The target is a putative pterin-4-alpha-carbinolamine dehydratase from Streptomyces.

Target sequence: MPAAPLSQQEIEDHLGELPGWSLEGDRITCTYRLHSHFAALGLTAHVAAIQDELNHHSDLTLGYNTVSLSVNTHDAGGVVTENDLRLAARVTAIADGHGVR

Starting antibody Fv, numbered sequentially along each chain: VH: EVQLVQSGAEVKKPGSSVKVSCKASGGTFSNSIFSWVRQAPGQGLEWMGGIRTTSGTTNYAQKFQGRVTITADESTSTAYMELSSLRSEDTAVYYCARVLLGSSGDKPYSWGQGTLVTVSS VL: NFMLTQPHSVSESPGKTVTISCTRSSGRIGGKSIYWYQQRPGSAPTTVIYRGSNRPSGVPDRFSGSIDSSSNSASLTISGLKTEDEADYYCQSSLLIEADMVFGGGTKLTVL

Every structure and every shift in binding here is a prediction, not a measurement.

The first variant puts leucine in place of heavy Arg52 and serine in place of light Leu96, and in silico it falls far below the starting design, our template. Arg52 forms salt bridges with target Glu10 and Glu82 and hydrogen-bonds to His14, while Leu96 holds target Glu17 through packing and a backbone hydrogen bond. The variant has no reliable pose, and neither change can be singled out.

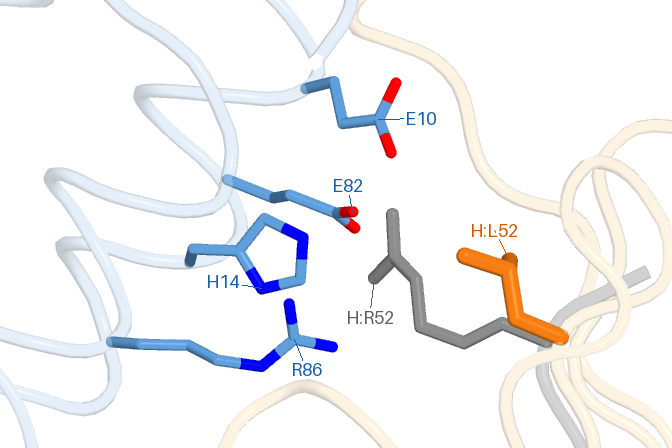
Leucine (orange) in place of heavy Arg52 (gray), overlaid on the template pose near target Glu10, His14, Glu82 and Arg86 (blue). These views use one predicted model apiece and draw its polar contacts as dashes; the discussion ignores those that don't recur across predictions.

Arginine in place of heavy Gly102 underperforms the template. The backbone of this CDR-H3 glycine hydrogen-bonds to target Asp13, whereas the arginine finds no lasting partner. Light Lys32 gains a salt bridge to target Asp13, but bridges to target Glu10 and Asp96 go, suggesting that the added bulk shifts the whole fit.

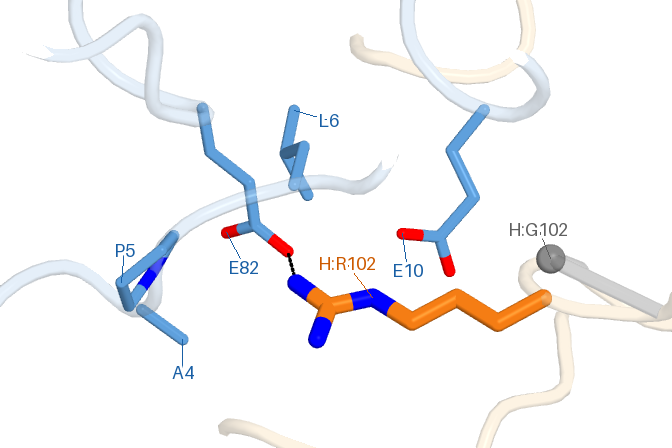
Arginine in place of heavy Gly102, with the template overlaid on the new pose near target Leu6, Glu10 and Glu82.

With isoleucine in place of heavy Leu101 and serine in place of light Leu96, the design underperforms badly. The leucines rest against target Glu10 and Glu17 respectively, but the variant cannot be placed with confidence, so the fate of those contacts is unknown.

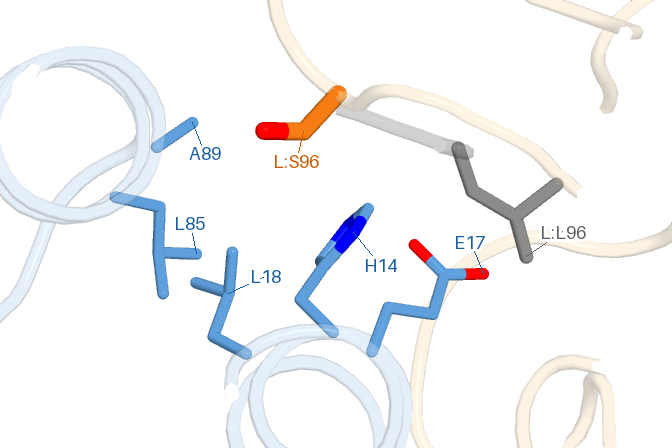
Serine in place of light Leu96, overlaid on the template pose near target His14, Glu17 and Leu18.

Arginine in place of light Lys32, together with leucine in place of light Ile97, also underperforms by a wide margin. Lys32 pairs backbone to backbone with target Gly16, and Ile97 nestles among target His14, Glu82 and Leu85. Both changes are conservative, yet no dependable pose emerges, so shape may matter at one or both sites.

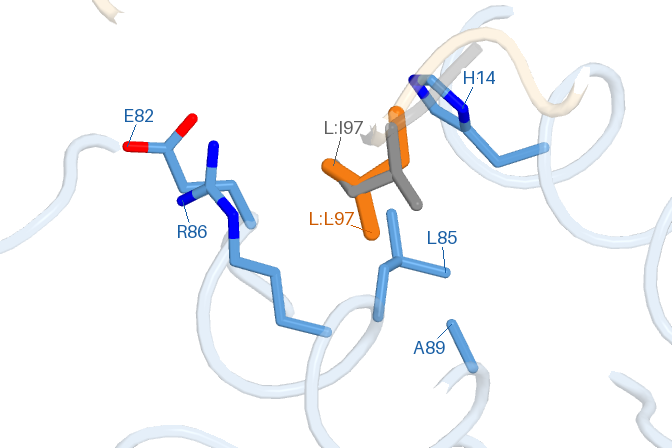
Leucine in place of light Ile97, overlaid on the template pose near target His14, Glu82 and Leu85.

Lysine in place of heavy Asn31, with isoleucine in place of heavy Leu101, strongly outperforms the template in silico. Where the CDR-H1 asparagine only grazes target Glu10, lysine has the reach and charge to form a salt bridge. Residue 101 moves its packing from target Glu10 to His14, and heavy Thr54 gains a hydrogen bond to target Glu82. The salt bridge is an attractive explanation, though neither change is tested alone. Both enter the template.

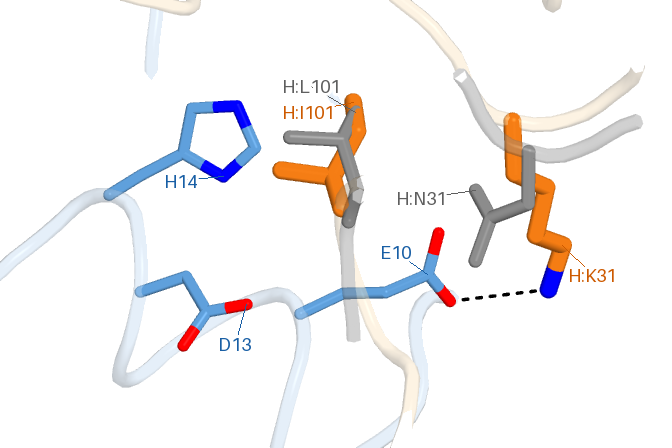
Lysine in place of heavy Asn31 and isoleucine in place of heavy Leu101, with target Glu10, Asp13 and His14.

On its own, leucine in place of heavy Arg52 performs about level with this template and is not kept. CDR-H2 gives up its salt bridge to target Glu82 and hydrogen bond to His14, but also sheds a positive charge close to target Arg86. The loss and the relief may roughly cancel.

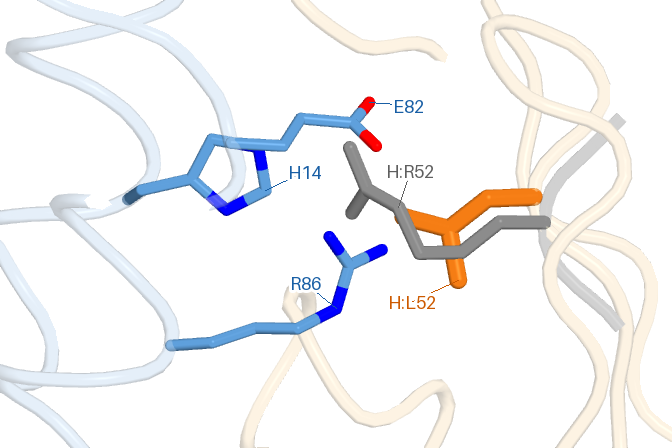
Leucine in place of heavy Arg52, with target His14, Glu82 and Arg86.

Threonine in place of light Arg28 and tyrosine in place of light Arg51 together underperform heavily. Residue 28 trades packing against target Pro19 for a backbone hydrogen bond to target Asp96. Tyrosine only skims target Asp13, which Arg51 both lies against and hydrogen-bonds. Removing two positive charges beside so acidic a surface may be the cost.

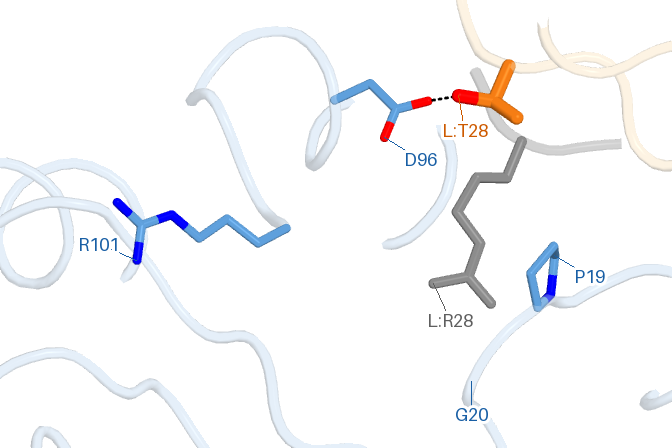
Threonine in place of light Arg28, with target Pro19, Gly20 and Asp96.

Leucine in place of heavy Arg52 and serine in place of light Leu96, retried on the current template, greatly underperform it. There is no trustworthy pose to read, but the leucine alone is neutral here, so suspicion falls on the serine beside target Glu17.

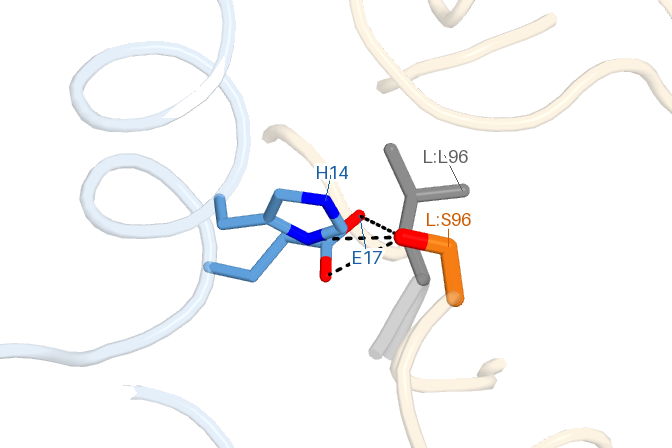
Serine in place of light Leu96, with target His14 and Glu17.

A variant with valine in place of heavy Ile33 and serine in place of light Leu96 likewise underperforms severely. Its pose is uncertain. Ile33 has no stable contact to lose, which again points toward the loss of Leu96 against target Glu17.

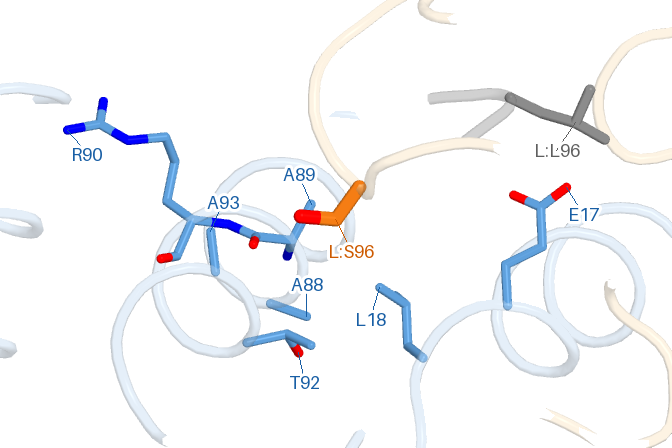
Serine in place of light Leu96, overlaid on the template pose near target Glu17, Leu18 and Ala89.

Serine in place of light Leu96, now alone, falls far short of the template in silico. This CDR-L3 change is therefore enough to leave the complex without a convincing pose. In this template, leucine's bulk may be needed to cover target Glu17 or to steady the loop.

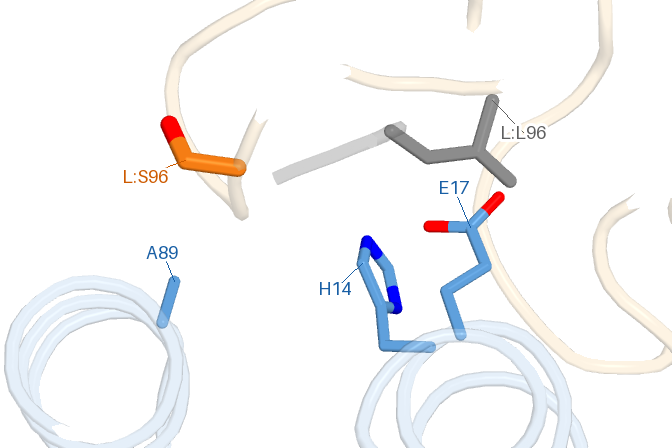
Serine in place of light Leu96, overlaid on the template pose near target His14, Glu17 and Ala89.

Alanine in place of light Gly30 underperforms sharply. The glycine merely brushes target Gly16, Glu17 and Pro19, yet adding a methyl group leaves the pose unresolved. CDR-L1 may need either the clearance or a backbone conformation that glycine adopts easily.

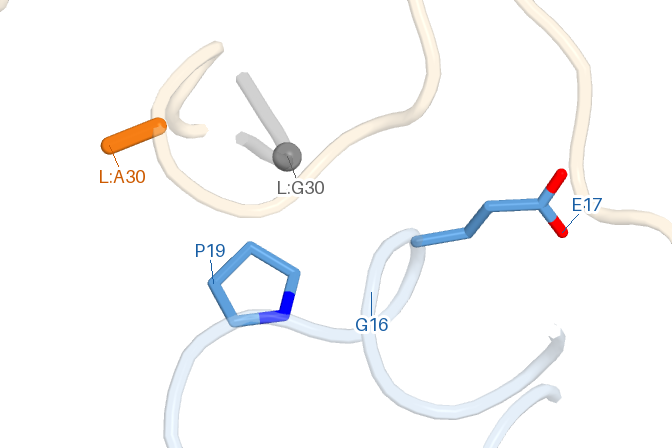
Alanine in place of light Gly30, overlaid on the template pose near target Gly16, Glu17 and Pro19.

Isoleucine in place of light Asp100 outperforms the template and is carried forward. Neither side chain engages the target steadily, so contacts do not explain the gain. Removing a negative charge may suit the acidic target surface, or CDR-L3 may settle differently.

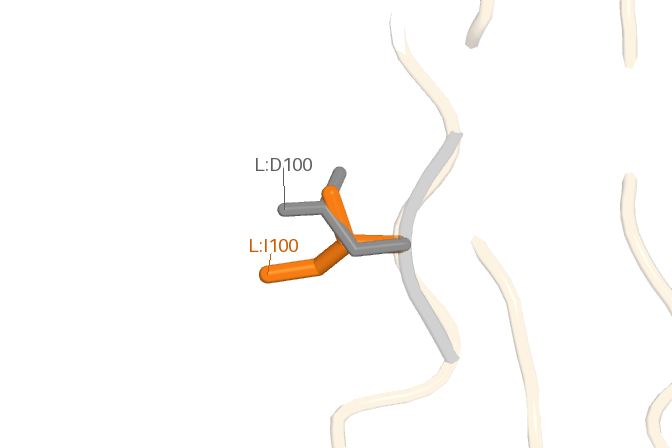
Isoleucine in place of light Asp100, with no target residue close enough to show.

With histidine in place of light Ser94, the variant underperforms the new template. The hydrogen bond to target Glu17 survives, and light Arg28 gains a salt bridge to target Asp96. However, light Gly27 and Gly31 lose backbone hydrogen bonds and light Leu95 leaves target Ala89, as though the larger ring displaces the neighbouring loops.

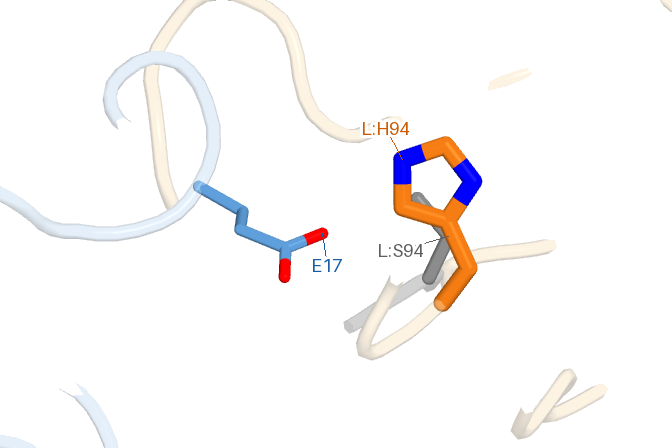
Histidine in place of light Ser94, with target Glu17.

Threonine in place of light Ser94 plus glutamine in place of light Leu96 roughly matches the template and is set aside. Threonine leans on target Glu17 instead of hydrogen-bonding to it, while glutamine preserves leucine's packing and backbone bond there. In this setting, position 96 apparently need not be hydrophobic.

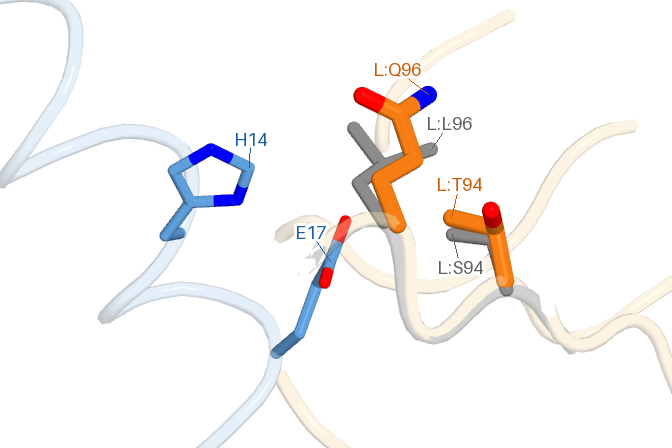
Threonine in place of light Ser94 and glutamine in place of light Leu96, with target His14 and Glu17.

Histidine in place of heavy Lys31, combined with tyrosine in place of light Gly30, underperforms by a long way. No reliable pose results. Lys31 makes only glancing contact with target Glu10 in this template, and even alanine is poorly tolerated at light 30, so the tyrosine is the likelier cause.

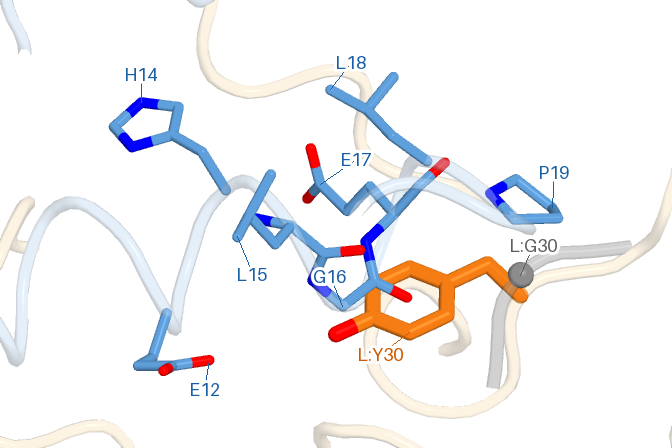
Tyrosine in place of light Gly30, overlaid on the template pose near target Gly16, Glu17 and Pro19.

Arginine in place of light Leu95 greatly underperforms in silico. It still meets target Ala89 and also reaches target Leu18, but light Glu98 loses its salt bridge to target Arg86. A long, charged side chain probably fits this nonpolar patch poorly and disturbs the rest of the loop.

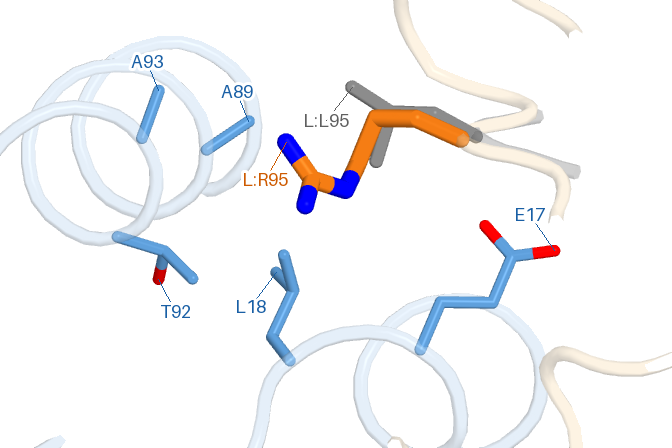
Arginine in place of light Leu95, with target Glu17, Leu18 and Ala89.

Leucine in place of light Arg28 makes little difference, and the template stands. Either side chain lies against target Pro19, suggesting that nonpolar contact suffices here. That makes the charge of Arg28 a less likely explanation for the earlier loss with threonine and tyrosine.

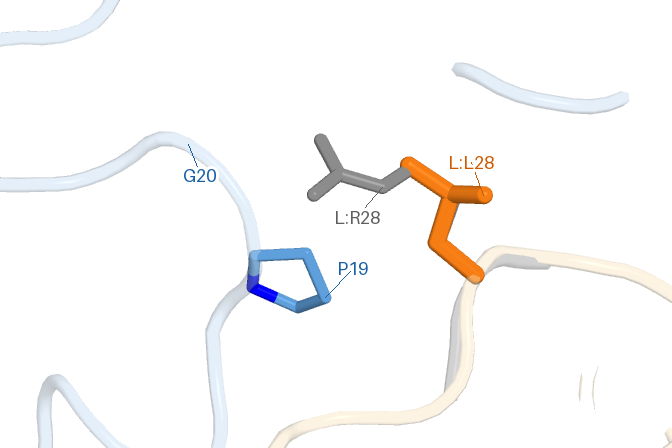
Leucine in place of light Arg28, with target Pro19 and Gly20.

Leucine in place of heavy Arg52 and serine in place of light Leu96, tried on the present template, outperform it in silico, and both are kept. Serine retains the backbone hydrogen bond to target Glu17 and adds one from its hydroxyl, while light Ser94 lets go of that glutamate. Leucine forfeits the salt bridge to target Glu82 but removes the like charge beside target Arg86, and heavy Ser55 and Thr57 now hydrogen-bond to those residues respectively. Only light Ile100 distinguishes this variant from the previous attempt at the pair, so the benefit appears to depend on it, perhaps through the conformation of CDR-L3.

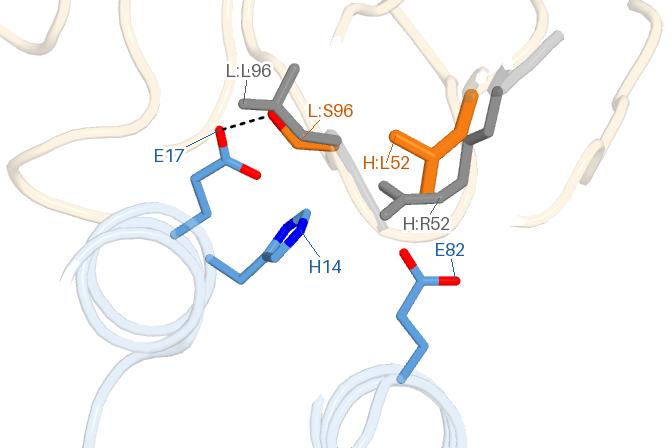
Leucine in place of heavy Arg52 and serine in place of light Leu96, with target His14, Glu17 and Glu82.

This variant is the best overall. It carries heavy Lys31, Leu52 and Ile101 with light Ser96 and Ile100, has a confidently modelled interface, and far outperforms the starting design in silico.

Final sequence: VH: EVQLVQSGAEVKKPGSSVKVSCKASGGTFSKSIFSWVRQAPGQGLEWMGGILTTSGTTNYAQKFQGRVTITADESTSTAYMELSSLRSEDTAVYYCARVLIGSSGDKPYSWGQGTLVTVSS VL: NFMLTQPHSVSESPGKTVTISCTRSSGRIGGKSIYWYQQRPGSAPTTVIYRGSNRPSGVPDRFSGSIDSSSNSASLTISGLKTEDEADYYCQSSLSIEAIMVFGGGTKLTVL

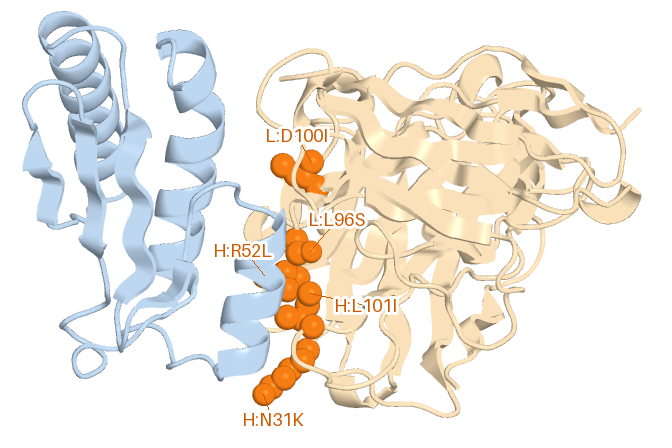
The final complex, with the target pale blue, the binder pale orange and side chains that differ from the start as orange spheres.

The predictions favor a binder that meets this target's acidic helices with positive charges and hydroxyl groups. Heavy Lys31, heavy Lys107 and light Arg51 pair with target Glu10, Asp13 and Glu17 respectively, and heavy Thr54 and Ser55 hydrogen-bond to target Glu82. Target Arg86 calls for acidic or neutral polar partners, supplied by light Glu98 and heavy Thr57, and an arginine nearby at heavy 52 is dispensable. Nonpolar packing comes from heavy Ile101 and light Ile97 around target His14, light Leu95 on target Ala89, and arginine or leucine at light 28 on target Pro19.

They also favor keeping glycine at light 30 and heavy 102 and a small side chain at light 94, avoiding arginine at light 95, and treating light Lys32, Arg51 and Ile97 with care, since variants that change them fare poorly, though always alongside another change. Light 96 depends on its surroundings: serine is strongly disfavored while light Asp100 remains, yet belongs to the best predicted binder when accompanied by light Ile100 and heavy Leu52.